User: I'd like to work out what makes a nanobody better against one particular target, a predicted nuclease of the RNase H fold, HicB family, from Paracoccaceae. The sequence may be only one domain of it.
Target: MSVGKEMRCYTAIVHKDEGSALGLTFLDLPGCFAAADGWADVQRAAVEALDLWFEDAEDVEPEALDVIRARPEVQAQIAAGATSVTVPWRRR
Starting nanobody, 122 residues: QVQLVESGGGLVQAGASLRLSCAASGSTVNSKGSIIGWYRQAPGKQRELVAAIFSSGRVINYADSVKGRFTISRDRAKNMVYLQMNSLKPEDTAVYYCNFMNFGSPGAENSWGQGTQVTVSS
How does the starting design sit on the target?

Reply: No confident placement emerges for it, so none of its residues can be assigned a contact. Everything we discuss here, structures and binding effects alike, is computed, and nothing has been measured at the bench. Residue numbers simply run along each chain, not by an antibody scheme. The starting design is the first parent sequence, and a substitution is carried forward only if it is predicted to improve on the parent of the moment.

User: Begin with three substitutions together: A52W in the CDR2 loop, plus F103Y and N110V in CDR3. The old residues have no known contacts. Is this variant predicted to bind more tightly or more loosely than the parent sequence?

Reply: More loosely, by prediction, so the parent sequence stays as it is. The variant has no confident placement either. Trp52 is much bulkier than alanine, Tyr103 adds a hydroxyl to an aromatic ring, and Val110 swaps a polar side chain for a greasy one, but without contacts the result can't be traced to any of them.

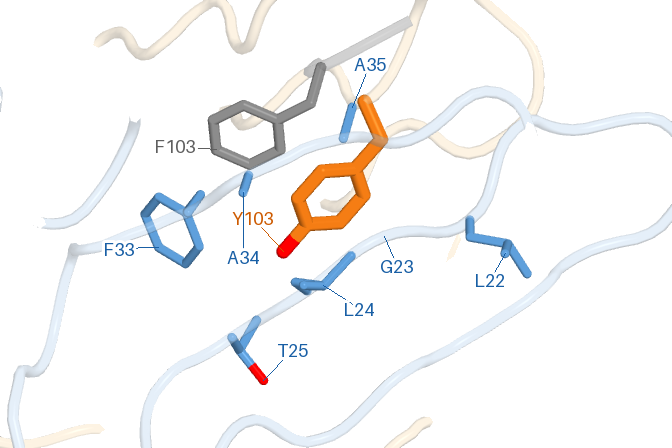
Close-up of F103Y, with the old side chain in gray, the new one in orange and target residues including Phe33, Ala34 and Ala35 in blue; the old binder is laid onto the new pose. Only one of the repeated predictions is pictured each time, with dashes for its possible hydrogen bonds; the text goes by what most predictions agree on, which may be fewer bonds.

User: Take position 52 alone, then, with A52P on the same parent. Ala52 has no assigned contact. Does this substitution reduce the predicted affinity?

Reply: Yes, it is predicted to reduce it, and the parent sequence is kept. Pro52 has no confident contact to report. Proline restricts the backbone, which may not suit this loop, but that is only an inference from general chemistry.

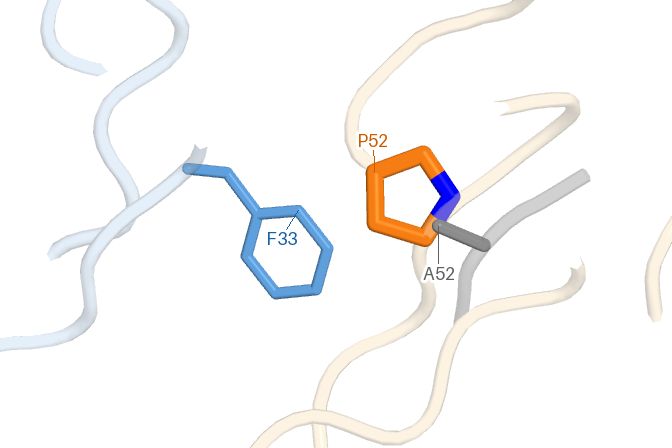
Close-up of A52P beside the target's Phe33.

User: Now I35L in CDR1 with M101I and S105Y in CDR3. Again, the old residues can't be placed. If these were made, would predicted binding suffer?

Reply: Yes, it would be expected to suffer, and the parent sequence is unchanged. The new residues can't be placed with confidence. Two of the substitutions trade one hydrophobic side chain for another, while Tyr105 is far larger than serine; the model gives no contact that would explain the loss.

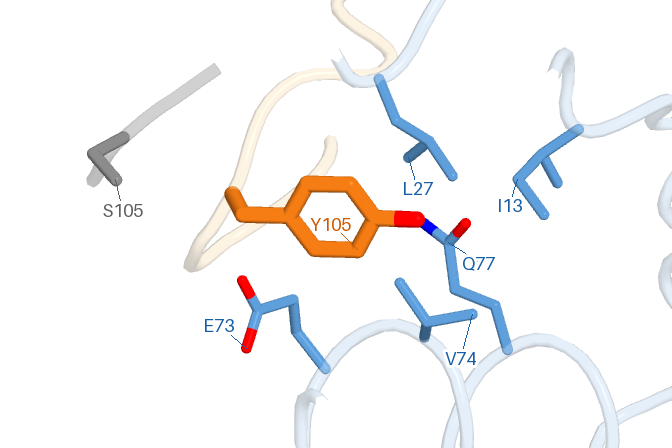
Close-up of S105Y with the target's Ile13, Leu27, Glu73, Val74 and Gln77, the old binder laid onto the new pose.

User: What about I35V in CDR1 with F54I and I60F in CDR2, all three positions still without known contacts? Is that variant predicted to bind worse?

Reply: Yes, worse, according to the prediction, so the starting design remains the parent sequence. All three positions stay hydrophobic and only size and shape change. With no confident pose before or after, the reason is open.

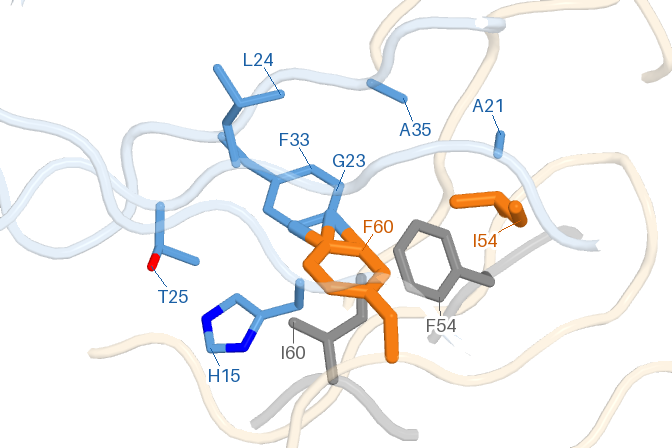
Close-up of F54I and I60F with target residues including His15, Thr25, Phe33 and Ala35.

User: Consider I60P in CDR2 together with A108V in CDR3, neither old residue having a known contact. Is the pair expected to enhance affinity or reduce it?

Reply: It is expected to enhance it, by a large margin, and the pair becomes the new parent sequence. The complex now has a usable pose: Pro60 rests against the target's Thr25 and Phe33, and Val108 lightly meets Glu48 and Leu52. Valine offers more hydrophobic surface than alanine, which may help near Leu52, but the two substitutions arrived together and the credit can't be divided.

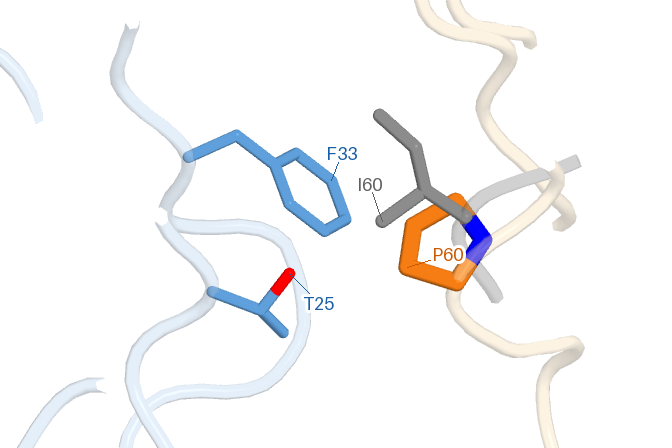
Close-up of I60P with the target's Thr25 and Phe33, the old binder laid onto the new pose.

User: With Pro60 on Thr25 and Phe33, how would P60L alone change the predicted interaction?

Reply: It is predicted to weaken it greatly, so Pro60 stays. Leu60 actually touches more, reaching His15 as well as Thr25 and Phe33, and binder residues Tyr39, Phe54 and Ser56 pick up contacts with Gly31, Asp17 and Glu18. Against that, the binder's Ile35 loses Phe33 and Ala34, and Phe54 loses Phe33. Giving up hydrophobic contact there may be what costs the design.

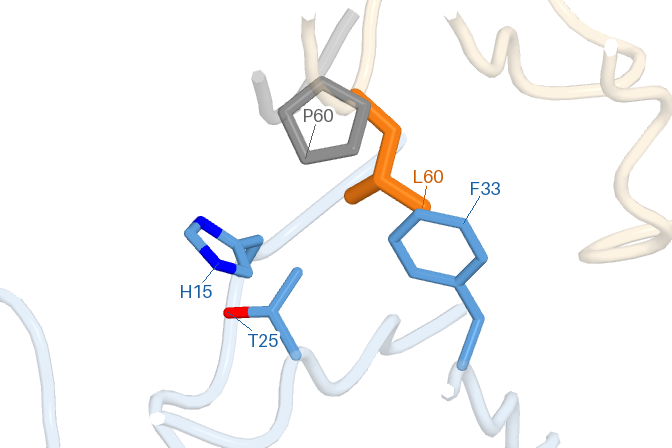
Close-up of P60L with the target's His15, Thr25 and Phe33, the old binder laid onto the new pose.

User: Put P60L with R58Y, also in CDR2, and M101R in CDR3. In the parent sequence Arg58 packs on His15 and forms a salt bridge with Asp17, Pro60 sits on Thr25 and Phe33, and Met101 grazes Phe33 and Leu52. Is the trio predicted to bind more tightly or more loosely?

Reply: Far more loosely, by prediction, and the parent sequence is retained. None of the three new residues has a confident contact. Placing a charged arginine at 101, near hydrophobic Phe33 and Leu52, is a plausible cause, but P60L was already unfavorable alone in this parent, and the trio doesn't separate the effects.

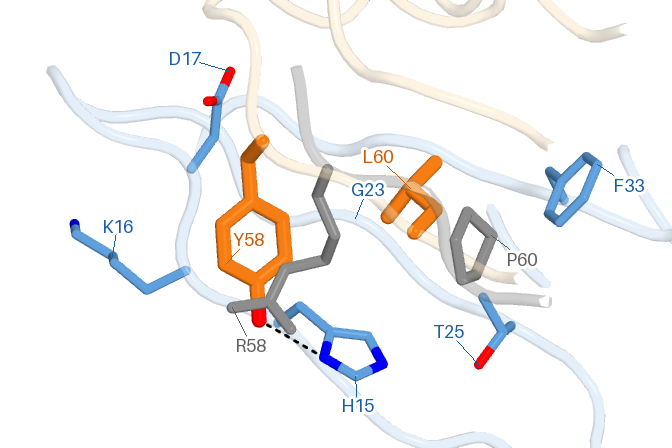
Close-up of P60L and R58Y with target residues including His15, Asp17, Thr25 and Phe33.

User: Try R58Y with G33L in CDR1 and F54M in CDR2. Gly33 only brushes the target's Ala21 and Ala35, Phe54 packs on Gly23 and Phe33, and Arg58 has its His15 contact and Asp17 salt bridge. Do these reduce the predicted affinity?

Reply: No, they are predicted to raise it, and all three are carried into the new parent sequence. Leu33 now packs on Ala21, Ala35, Ala36 and Asp37, while Met54 covers Asp17 and Gly23. Tyr58 keeps His15 but gives up the salt bridge, and the binder's Phe103 loses Phe33. A likely contributor is the hydrophobic side chain that glycine lacked, now set against the alanines, though no variant isolates it.

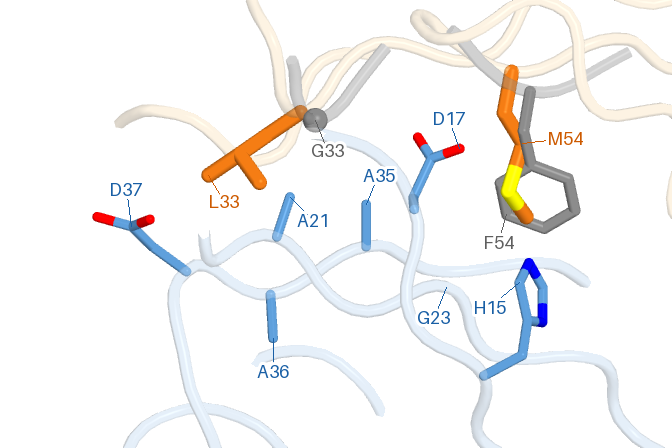
Close-up of G33L and F54M with target residues including Asp17, Gly23, Ala35, Ala36 and Asp37.

User: Next, L33F in CDR1 with P60N and N61W in CDR2. Leu33 has the contacts you just gave, Pro60 now packs on Phe33 only, and Asn61 has no steady contact. If these were made, would predicted binding suffer?

Reply: Yes, the model expects it to suffer, so the parent sequence stands. The binder's new Phe33 keeps every contact leucine had, Asn60 still meets the target's Phe33, and Trp61 spreads over Thr25, Leu27, Pro30 and Phe33. The binder's Met101 and Phe103 also gain the target's Phe33. But Tyr39 loses its hydrogen bond to the backbone of Gly31, Leu49 loses its packing there, and Phe103 leaves Ala45. Those losses may outweigh the broad tryptophan contact.

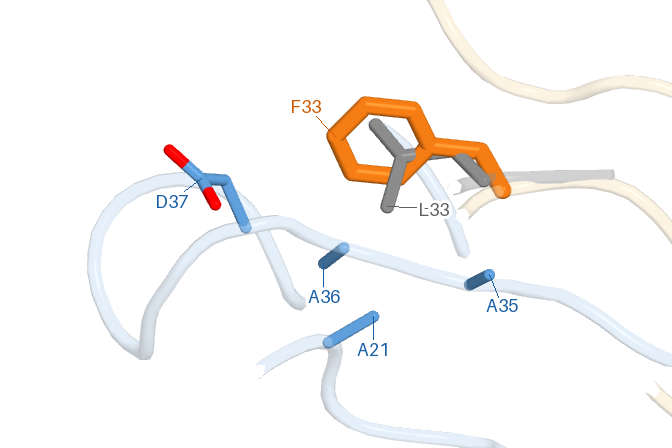
Close-up of L33F with the target's Ala21, Ala35, Ala36 and Asp37.

User: And L33V by itself, replacing the leucine that packs on Ala21, Ala35, Ala36 and Asp37? Is that variant predicted to bind worse?

Reply: Yes, much worse in the prediction, and Leu33 is kept. The whole pose shifts. Val33 touches Asp17, Gly23 and Ala35; Ser55 gains a hydrogen bond to Asp17, and Tyr58 moves onto Gln77, packing and hydrogen-bonding there. Meanwhile Ile35 loses Ala34, and Tyr39 and Leu49 lose Gly31. Valine is smaller than leucine and may fill this site less well.

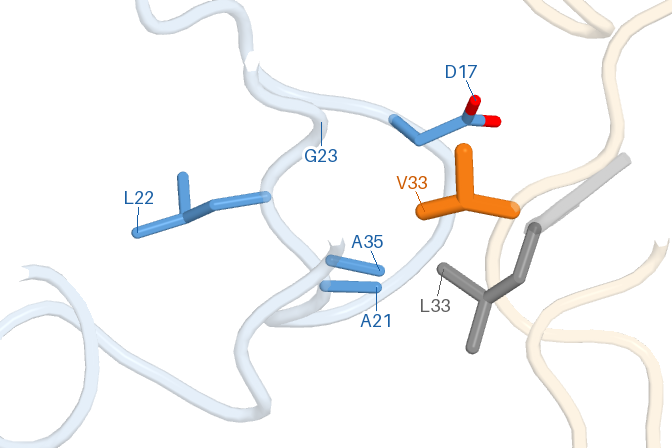
Close-up of L33V with the target's Asp17, Ala21, Leu22, Gly23 and Ala35, the old binder laid onto the new pose.

User: Let me return to P60L, now that the parent sequence carries Leu33, Met54 and Tyr58. Pro60 packs on Phe33. Is the substitution expected to enhance affinity or reduce it?

Reply: Expected to enhance it this time, so Leu60 enters the new parent sequence. It packs on Gly23, Thr25 and Phe33, and the binder's Ile35 gains Ala35 while Asn61 and Met101 gain Phe33. Here the leucine comes with added hydrophobic contact around it, whereas in the earlier parent Ile35 lost contact. The same substitution can therefore change sign with its surroundings, though which neighbor matters isn't resolved.

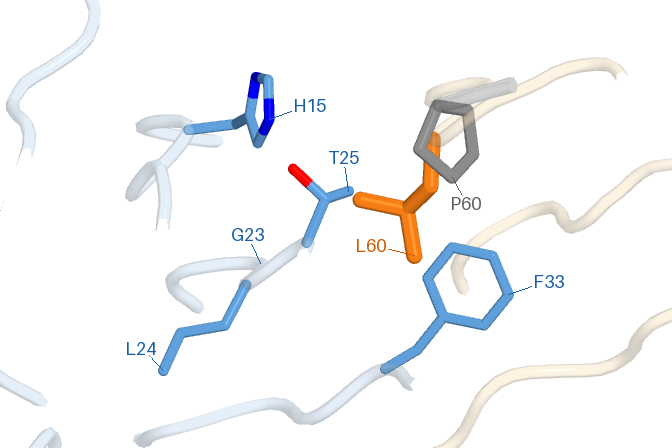
Close-up of P60L with the target's His15, Gly23, Leu24, Thr25 and Phe33.

User: Then L33V, Y58Q and F103Y as a set. Leu33 packs on Ala35, Ala36 and Asp37; Tyr58 packs on His15 and Asp17 and hydrogen-bonds to His15; the binder's Phe103 packs on Phe33, Ala34, Ala35, Ala45 and Ala49. How would the set change the predicted interaction?

Reply: It is predicted to weaken it, and the parent sequence holds. Val33 keeps the same contacts. Gln58 stays on Asp17 and hydrogen-bonds to Ser20 but loses His15. Tyr103 gains a hydrogen bond to the backbone of Phe33 and keeps the alanines, yet no longer packs on Phe33. Leu49 loses Pro30, and Met101 loses Phe33. Less hydrophobic and aromatic packing is a reasonable explanation, with the blame shared among three substitutions.

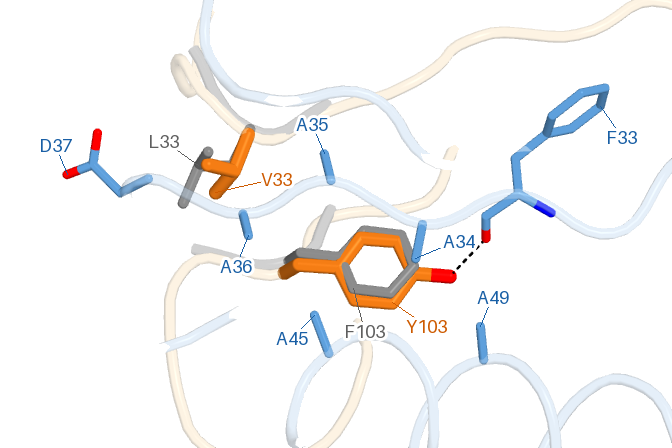
Close-up of F103Y and L33V with target residues including Phe33, Ala35, Ala36, Ala45 and Ala49.

User: Suppose L33V is paired with F103P instead, the old contacts being the same. Is it predicted to bind more tightly or more loosely?

Reply: Much more loosely, in the model's view, so the parent sequence remains. Val33 again holds Ala35, Ala36 and Asp37, but Pro103 keeps only Ala35 of the five residues phenylalanine touched. Losing the large aromatic side chain probably matters, although L33V may contribute.

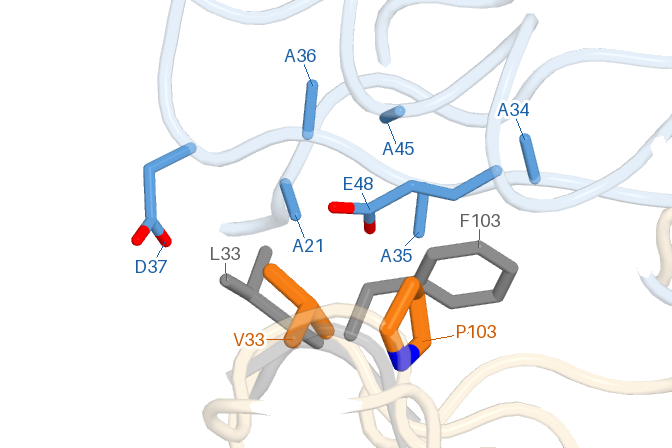
Close-up of F103P and L33V with target residues including Ala34, Ala35, Ala36 and Ala45.

User: How about L60Y in CDR2 with N110G in CDR3? Leu60 packs on Gly23, Thr25 and Phe33, and Asn110 on Leu52. Do they reduce the predicted affinity?

Reply: Yes, they are predicted to reduce it sharply, and neither is kept. Both new residues lack a confident contact. Tyrosine is larger and more polar than leucine, and glycine has no side chain to offer Leu52; either could be responsible.

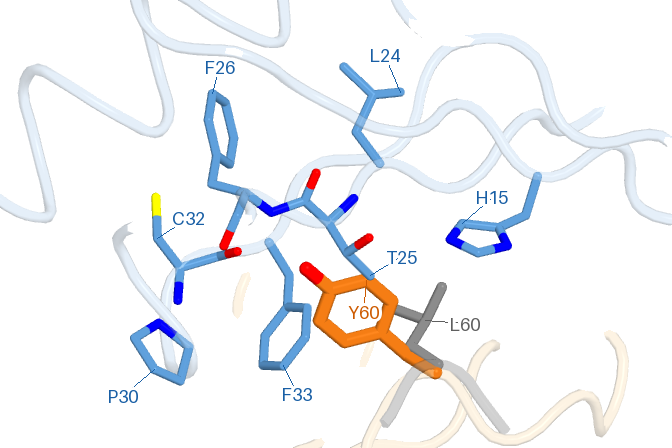
Close-up of L60Y with target residues including His15, Thr25, Pro30 and Phe33, the variant laid onto the earlier design's pose.

User: Look at I35Q in CDR1 with N61D in CDR2. Ile35 packs on Phe33, Ala34 and Ala35, and Asn61 on Phe33. If these were made, would predicted binding suffer?

Reply: Yes, it is predicted to suffer, and the parent sequence is unchanged. Gln35 hydrogen-bonds to the backbone of Ala34 and still packs on it, but loses Phe33 and Ala35. Asp61 keeps Phe33, and Lys32 gains a salt bridge with Asp37. Elsewhere Tyr39 no longer packs on Gly31, and the hydrogen bonds from Gln46 to Glu58 and from Tyr58 to His15 disappear. A polar side chain probably suits this hydrophobic spot less well than isoleucine, but N61D came along too.

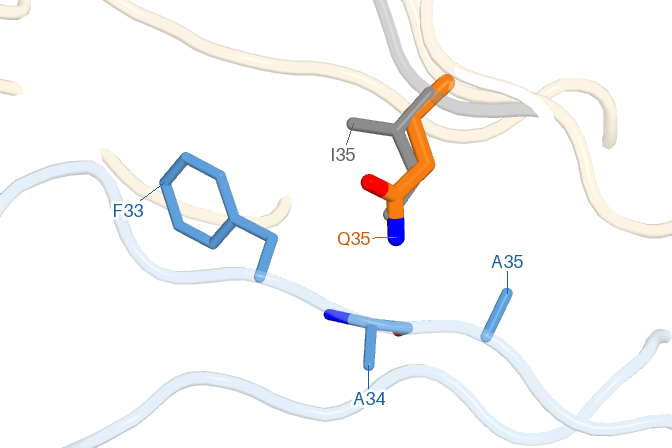
Close-up of I35Q with the target's Phe33, Ala34 and Ala35.

User: One more pair: K32I in CDR1 and Y58N in CDR2. Lys32 only skims Ala21, while Tyr58 packs on His15 and Asp17 and hydrogen-bonds to His15. Is this variant predicted to bind worse?

Reply: No, about equally well, by prediction; with no gain, the parent sequence stays. Ile32 lightly touches Ala21 and Asp37. Asn58 gives up His15 but packs on Asp17 and hydrogen-bonds to it. One polar contact may roughly replace the other.

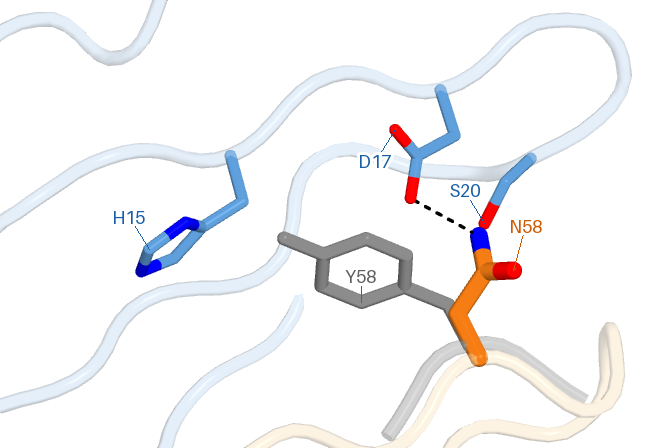
Close-up of Y58N with the target's His15, Asp17 and Ser20.

User: Which design stands as the overall best, then, and what does this target want from a binder?

Reply: The best is the parent sequence that gained Leu60 when P60L was revisited. Relative to the start it carries G33L, F54M, R58Y, I60L and A108V, and it is predicted to bind far better, with a confident interface.
Final design: QVQLVESGGGLVQAGASLRLSCAASGSTVNSKLSIIGWYRQAPGKQRELVAAIMSSGYVLNYADSVKGRFTISRDRAKNMVYLQMNSLKPEDTAVYYCNFMNFGSPGVENSWGQGTQVTVSS

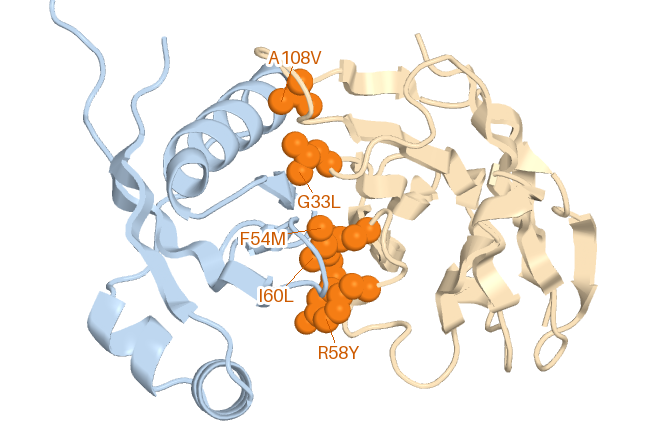
The whole final complex, with the target in pale blue, the binder in pale orange and the side chains that differ from the start as orange spheres.

The predictions favor a hydrophobic binder surface over the target's Phe33 and Ala34 to Ala36, extending to Ala45, Ala49 and Leu52. Position 33 favors leucine: valine alone was much worse in an earlier parent, and phenylalanine appeared only in a weaker combination. Position 35 seems to want a hydrophobic residue such as isoleucine, since glutamine came with a loss. At 103, a large aromatic looks best, with phenylalanine ahead of the combinations carrying tyrosine or proline.

Position 60 favors leucine in the final setting, but proline was better before positions 33, 54 and 58 changed, so retest a substitution when its neighbors change. Met54, Met101 and Val108 add hydrophobic contact, while Asn110 packs on Leu52. At the polar edge, position 58 is more forgiving: tyrosine and asparagine look similar there, using His15 or Asp17. The unchanged framework residues Tyr39, Gln46 and Leu49 help too, through Gly31, Glu58 and the Pro30 to Phe33 stretch.

What to avoid, with the doubt that paired substitutions leave, is charge at 101, polar groups at 35, and the loss of the aromatic ring at 103. Extra contact isn't enough by itself either: Trp61 touched four target residues in a variant still predicted to be weaker.